User: What chemical problem does an antibody face on this anti-sigma factor antagonist from Couchioplanes caeruleus?
Target, possibly a single domain: MTDTEPWAGPSAPPPPASVTVVGTTDALTIAVAGELDAANRVAVHDALHDAIAARSPRHVVIDLAGLSFCDTAGIRVLAGILRQLTVDGTTCHVRKPQPHVARLLRLIPTDAVVVP
Starting Fv: VH: EVQLQESGPSLVKPSQTLSLTCSVTGDSITSGAWSWIRKFPGNKLEYMGYIIFGGFTDYHPSLKSRISITRDTSKNQHYLQLSSVTTEDTATYYCANMSKNYWGEGTLVTVSA VL: DIVLTQSPATLSVTPGDSVSLSCRASQSVSYRLHWYQQKSHESPRLLIKYASQSASGIPSRFSGSGSGTDFTLSINSVETEDFGMYFCQQTRYFPYTFGGGTKLEIK

Computed backbone of the complex, before any changes:
């Protein structure tokens, strides 16, 4: 009961994607895993944004090795985060995108370095 | 040394389009975010919007119908256009890259009949 | 829009005094709160970024603290060059917004 969150009804489904802080030593490393789409895009955006805001990092690594699915709604989330990092003057590496995600990333104007 | 310099008219009539140029030397406008900020009489500051490489822009919602921020990378310049101005648009206009703490000197634009 | 309320509006001090300037946000902005100084006829100058990080070349007498909704800029032993306007700015939510400013003036 107390661990259910309202989404559109009395209990929330498990999120199909996760955002995890996996390193803070020299740079903030955040892993995005699962499937990112229109159904979870707001939650994933807010989790990424809040992780970055809470730590005010000089460098961010977004690890996409576990991101198995990303559609156009999902790529807009990543675009918004990359845009925010540019506006902040925070350097960013995006690493290990699967080939279909890498093709979508090429459509985003960003100065983030994409690393296989 | 990086320098930003605003240029454009200091007097604009109501209903006209305000056009300002930011000339940047010492750094390239092809990286980072380049923005316009204005300061009203009474010391109120407003972040108007920005442009990043690739030409992507984002604008203050209250200005979105009247504002355009553009650039010419070959001239290392970015531009503000604000259409349909009123006396409420009287302000000192700054161009900036705020994350690098680059600011122009500011230019006062008065909107008056 | 996030409203930033700065207090006091005016602070009159003698050089050598230590002062604190307040900025309160209408909702949490995490650590995305920055402090600027603007003297008459000058452009804004970044003092503190991300609530507490000193900008390059800023004297150590300037320091910042806070997170969420309540932030403070402290100036230890005010110098005559410090008089002017001080603005806070949030960059958590677009549009980015500024506080109304605190005027630091000589007594």
């Amino acid at each position: 009961m107390t661990d259910t969150e309202p989404w559109a009804g009395p209990s929330a489904p498990p999120p199909p994607a996760s955002v995890t802080v996996v390193g803070t030593t020299d740079a903030l490393t955040i892993a995005v895993a699962g499937e990112l789409d229109a159904a979870n895009r707001v939650a994933v955006h807010d989790a990424l944004h809040d992780a970055i805001a809470a730590r005010s990092p000089r460098h961010v690594v977004i690890d996409l090795a576990g991101l198995s699915f990303c559609d156009t709604a999902g790529i807009r989330v990543l675009a918004g985060i990359l845009r925010q990092l540019t506006v902040d003057g925070t350097t960013c590496h995006v690493r290990k995108p699967q080939p279909h995600v890498a093709r979508l990333l090429r459509l985003i104007p960003t100065d983030a370095v994409v690393v296989p | 040394e990086v320098q930003l310099q605003e240029s454009g008219p200091s007097l604009v009539k109501p209903s006209q389009t305000l056009s300002l140029t930011c000339s940047v030397t010492g750094d390239s406008i092809t990286s980072g975010a380049w923005s316009w900020i204005r300061k009203f009489p009474g010391n109120k500051l407003e972040y108007m919007g920005y442009i990043i490489f690739g030409g992507f822009t984002d604008y203050h919602p209250s200005l979105k119908s009247r504002i355009s921020i553009t650039r010419d990378t070959s001239k290392n310049q970015h531009y503000l256009q604000l259409s349909s101005v009123t006396t409420e648009d009287t302000a000192t206009y700054y161009c900036a890259n705020m994350s690098k703490n680059y600011w122009g000197e500011g230019t006062l634009v008065t909107v008056s009949a | 829009d996030i409203v930033l309320t700065q207090s006091p509006a005016t602070l009159s001090v003698t050089p050598g005094d230590s002062v604190s300037l307040s900025c309160r946000a209408s909702q949490s902005v995490s650590y995305r709160l920055h402090w600027y100084q603007q003297k008459s006829h000058e452009s804004p100058r970044l003092l503190i970024k991300y609530a507490s990080q000193s900008a390059s070349g800023i004297p150590s007498r300037f320091s910042g603290s806070g997170s969420g909704t309540d932030f403070t800029l402290s100036i230890n032993s005010v110098e005559t060059e410090d008089f002017g306007m001080y603005f806070c700015q949030q960059t958590r939510y677009f549009p980015y917004t500024f506080g109304g400013g605190t005027k630091l003036e000589i007594k």

Expert: The site spreads over helices and loops where small nonpolar side chains lie among charged ones, so a binder must cover the former while accommodating the latter. Every structure here is predicted, and each verdict on binding comes from computing on those structures, not from measurement. Numbering is sequential along each chain. Binder residues are marked VH or VL; the rest are the target's.

User: Does VH Y50R bind better or worse than the starting design?

Expert: Far worse, by prediction. VH Tyr50 in CDR-H2 rests against the target's Val87, and with arginine no reliable complex emerges. A positive charge is probably a poor substitute for a ring covering a nonpolar side chain, especially near Arg83.

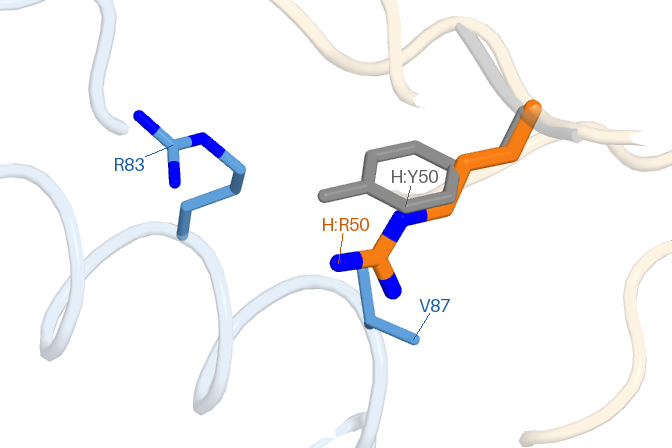
VH Y50R overlaid on the starting pose near Arg83 and Val87, with the old side chain gray, the new one orange and target residues blue. Each close-up shows one of several predicted models, with close polar atoms joined by dashes; the discussion ignores those that don't recur across predictions.

User: Do VH S99E and VL R92T together increase binding, decrease it or leave it unchanged?

Expert: Predicted binding decreases sharply. VH Ser99 in CDR-H3 lies against Asp88, while VL Arg92 in CDR-L3 touches His49 and forms a salt bridge with Asp50. The mutant has no dependable pose. Placing acid beside acid could be responsible, as could removing the salt bridge.

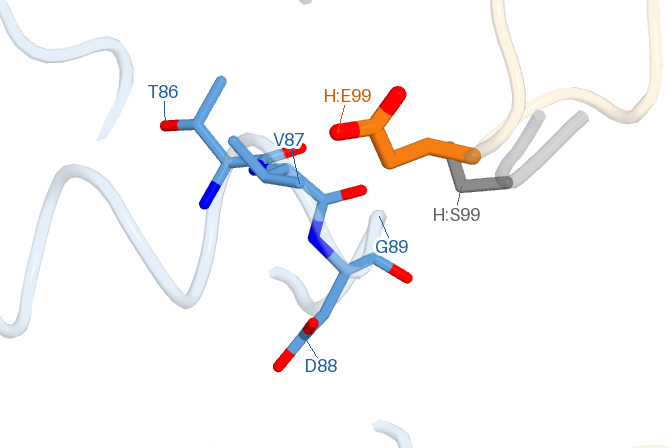
VH S99E overlaid on the starting pose near Thr86, Val87, Asp88 and Gly89.

User: Does VH A33E gain or lose affinity?

Expert: It loses a great deal of predicted affinity. VH Ala33 in CDR-H1 sets its methyl against Val87, and glutamate leaves the docking uncertain. A longer, charged side chain likely fits badly in this close nonpolar contact.

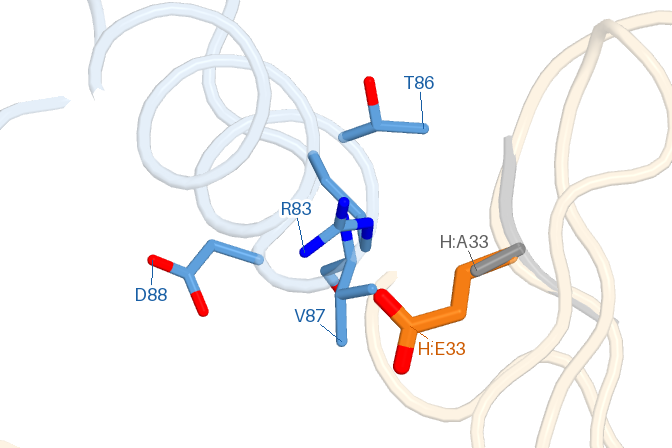
VH A33E overlaid on the starting pose near Arg83, Thr86, Val87 and Asp88.

User: Is VH F53V harmful or helpful to the complex?

Expert: Very helpful in the model, and this mutant becomes the current lead. VH Phe53 in CDR-H2 contacts Pro109, Thr110 and Asp111; valine keeps the first two. Meanwhile the VH Gly32 backbone gains a hydrogen bond to Asp111, and VH Ile52 reaches Pro109. The smaller side chain seems to let the binder settle closer to this target loop.

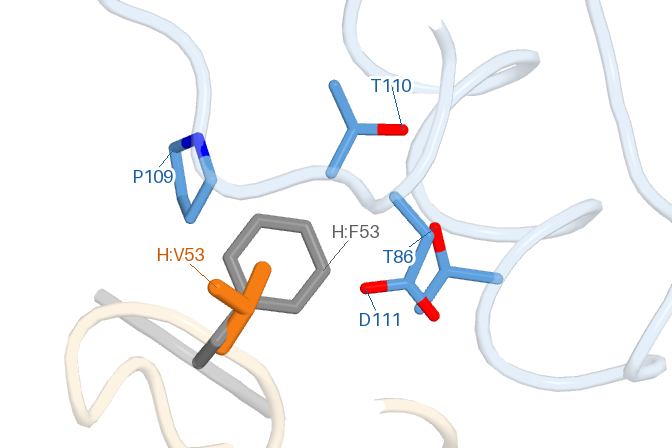
VH F53V with Thr86, Pro109, Thr110 and Asp111.

User: Would VH A33W with VL Q53S bind better or worse than the current lead?

Expert: Binding is expected to drop steeply. VH Ala33 meets Val87, and VL Gln53 in CDR-L2 hydrogen-bonds to Ser56, but the mutant cannot be placed with confidence. Tryptophan may crowd Val87, though the shorter serine may also forfeit the hydrogen bond.

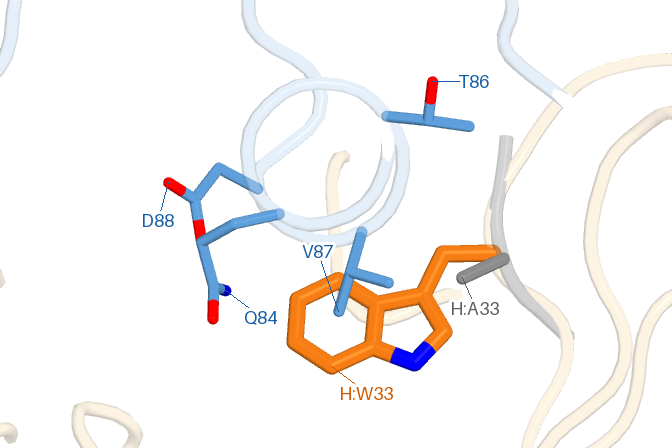
VH A33W overlaid on the lead's pose near Gln84, Thr86, Val87 and Asp88.

User: How would you classify the effect of VH N101D?

Expert: Predicted binding is essentially unchanged, so the lead stays. Neither asparagine nor aspartate at this CDR-H3 position makes a lasting contact with the target, which probably explains why the added charge matters little.

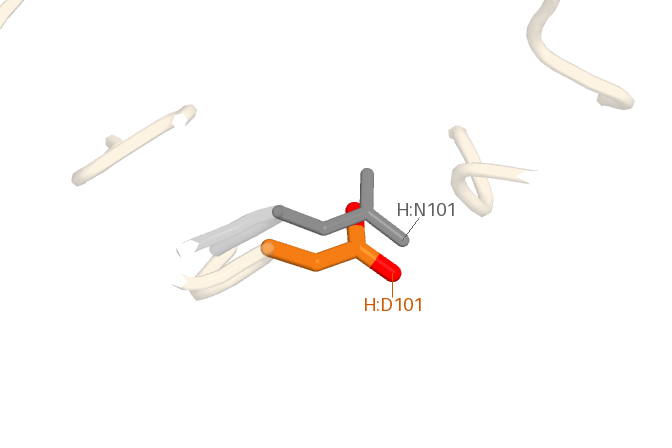
VH N101D, with no target residue near enough to draw.

User: Is affinity gained or lost with VH S31T plus VL R92Y?

Expert: The models show a gain, and both mutations enter the current lead. In CDR-H1, VH Ser31 only grazes Asp111, whereas threonine sits against it. VL Arg92 gives up salt bridges to Asp46 and Asp50, but tyrosine hydrogen-bonds to Asp50, lies against His49 and Ala53, and makes a backbone hydrogen bond to His49.

Nearby, VL Tyr93 picks up His49, and VL Ser30 contacts Ala53 and hydrogen-bonds to its backbone. VL Arg32 loses touch with His49 and Gln84, and VH Ser99 with Asp88. A polar ring may suit this helix better than a flexible charge, but neither mutation can be credited separately.

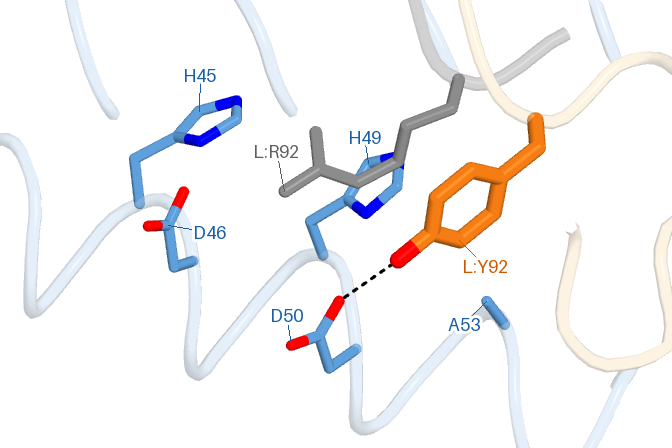
VL R92Y with His45, Asp46, His49, Asp50 and Ala53.

User: Does VL Y50P help or harm?

Expert: Neither; it is computed to be roughly neutral and is not kept. VL Tyr50 in CDR-L2 leans on Ser56, which proline hardly reaches, and VL Ser30 loses its hold on Ala53. These contacts apparently contribute little.

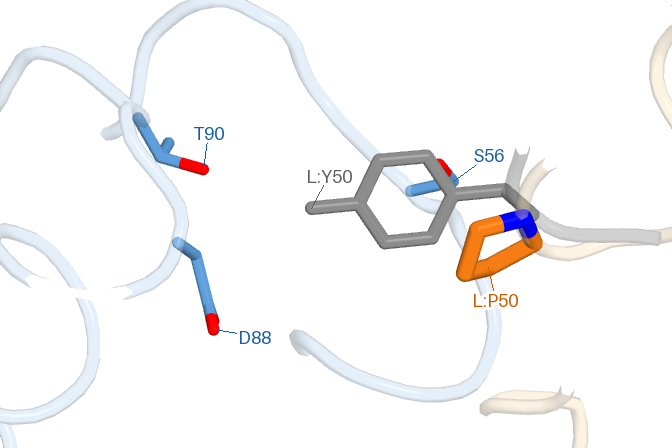
VL Y50P with Ser56, Asp88 and Thr90.

User: Do VL S30K and VL Y31M together bind better or worse?

Expert: About the same in the prediction, so the lead is unchanged. In CDR-L1, lysine trades the serine's hydrogen bond to the Ala53 backbone for contact with Asp50, while still touching Ala53. Methionine covers Ala54 as tyrosine does. The exchanges seem to balance.

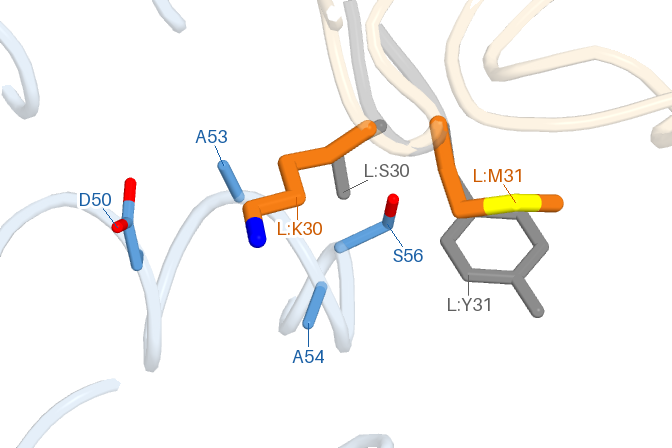
VL S30K and Y31M with Asp50, Ala53, Ala54 and Ser56.

User: Is binding increased, decreased or unchanged by VL Y50P combined with VL T91S?

Expert: Modelled binding increases, and this pair joins the current lead. Proline again only brushes Ser56. In CDR-L3, VL Thr91 skims Gln84, while serine has no persistent contact. VL Arg32 gains a hydrogen bond to Ser56, and VL Ser30 loses its bond to the Ala53 backbone.

Since Y50P alone is neutral, T91S appears to make the difference, at least alongside proline. Removing a methyl may let neighboring side chains shift, though the contacts do not establish that.

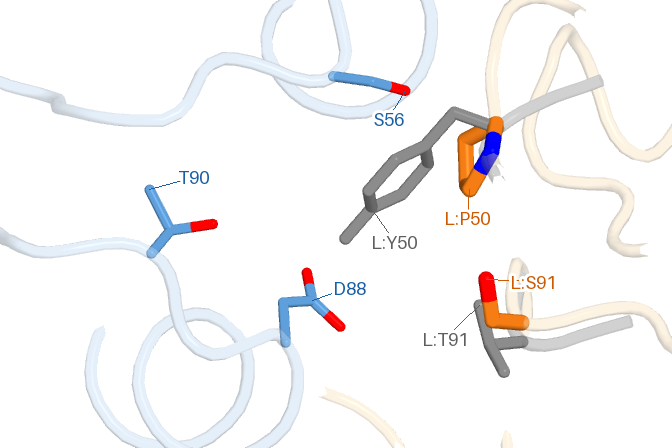
VL Y50P and T91S with Ser56, Asp88 and Thr90.

User: Does VH Y50W with VL S91Q gain or lose affinity?

Expert: It is predicted to lose heavily. VH Tyr50 covers Val87, VL Ser91 has no steady partner on the target, and the mutant yields no trustworthy pose. Both replacements are larger, so crowding is plausible at either position.

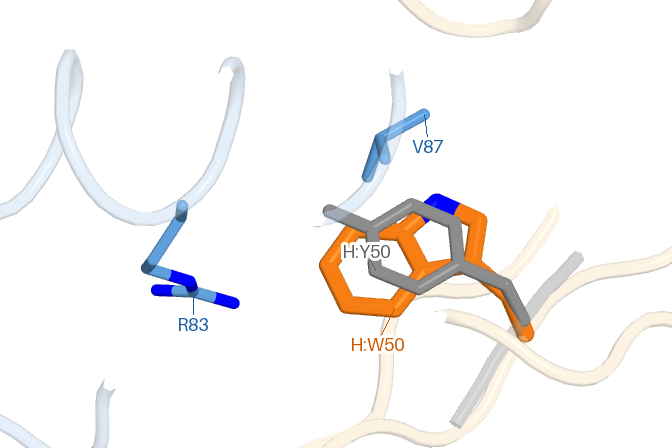
VH Y50W with Arg83 and Val87.

User: Is VL Y31M on its own harmful or helpful?

Expert: Roughly neutral in the model, so tyrosine stays. Methionine preserves the contact with Ala54, and VL Ser30 gains a hydrogen bond to that residue's backbone without evident benefit. Covering the alanine does not seem to require a ring.

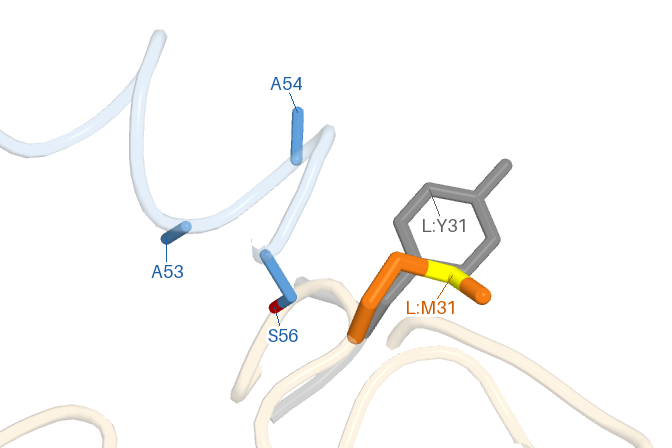
VL Y31M with Ala53, Ala54 and Ser56.

User: Should VL S30F bind better or worse than the current lead?

Expert: Far worse, according to the prediction. VL Ser30 only just reaches Ala53 and Ala54, whereas phenylalanine presses on both and on Asp50. Across the interface, VH Ile52 loses Pro109. Lysine is tolerated here in an earlier double mutant, so length alone is an unlikely cause; the rigid ring may shift the binder or shield Asp50 from water.

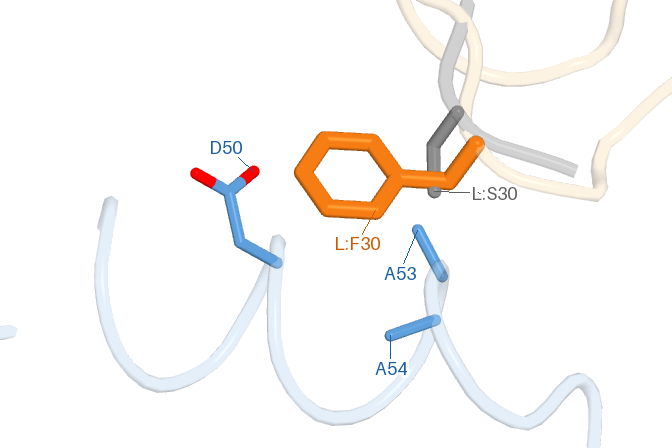
VL S30F with Asp50, Ala53 and Ala54.

User: Which way does VH S99D move binding, if at all?

Expert: Computed binding decreases greatly. VH Ser99 touches Asp88 in the current lead, and aspartate leaves no convincing pose. Repulsion between the carboxylates is the likely reason, which also fits the mutant containing S99E.

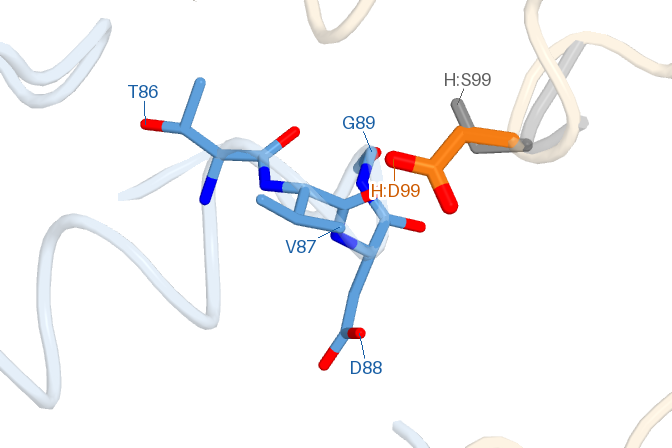
VH S99D overlaid on the lead's pose near Thr86, Val87, Asp88 and Gly89.

User: Do VH A33Q and VL S30T gain or lose affinity?

Expert: The expected loss is large. VH Ala33 abuts Val87 and VL Ser30 lightly touches Ala53 and Ala54, but the mutant's placement is unresolved. Every larger residue tried at VH position 33 accompanies a steep drop, suggesting limited room, although the threonine may share the blame.

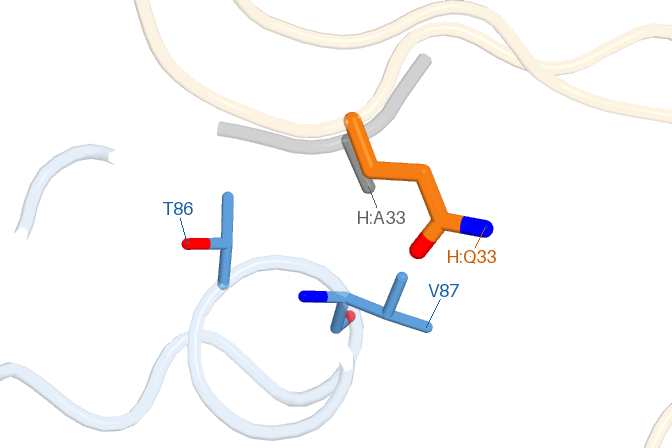
VH A33Q with Thr86 and Val87.

User: Which design comes out best overall?

Expert: The one carrying VH S31T and F53V with VL Y50P, T91S and R92Y. It is predicted to bind far better than the starting design, with a confidently modelled interface.
Final Fv: VH: EVQLQESGPSLVKPSQTLSLTCSVTGDSITTGAWSWIRKFPGNKLEYMGYIIVGGFTDYHPSLKSRISITRDTSKNQHYLQLSSVTTEDTATYYCANMSKNYWGEGTLVTVSA VL: DIVLTQSPATLSVTPGDSVSLSCRASQSVSYRLHWYQQKSHESPRLLIKPASQSASGIPSRFSGSGSGTDFTLSINSVETEDFGMYFCQQSYYFPYTFGGGTKLEIK

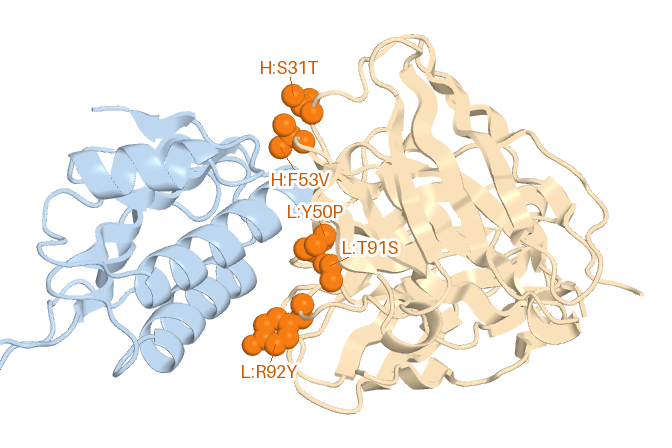
The whole final complex, with the target pale blue, the binder pale orange and side chains that differ from the start as orange spheres.

User: What does this target want from a binder?

Expert: The predictions favor a close nonpolar fit around Val87, supplied by small VH Ala33 and aromatic VH Tyr50 and VL Tyr96. Beside it, Asp88 pairs with positive VL Arg32 and neighbors small, neutral VH Ser99.

At the Pro109 to Asp111 loop, they favor compact VH Val53, with VH Ile52 and VH Phe56 against Pro109 and Arg83, and the VH Gly32 backbone bonding to Asp111. VH Thr31 on Asp111 and VL Tyr92 along His49, Asp50 and Ala53 are favored as a pair, as are VL Pro50 and VL Ser91. VL position 31 accepts tyrosine or methionine over Ala54.

The models argue against charged or larger residues at VH position 33, arginine at VH position 50, an acid at VH position 99 and phenylalanine at VL position 30, where added contact comes with much weaker predicted binding.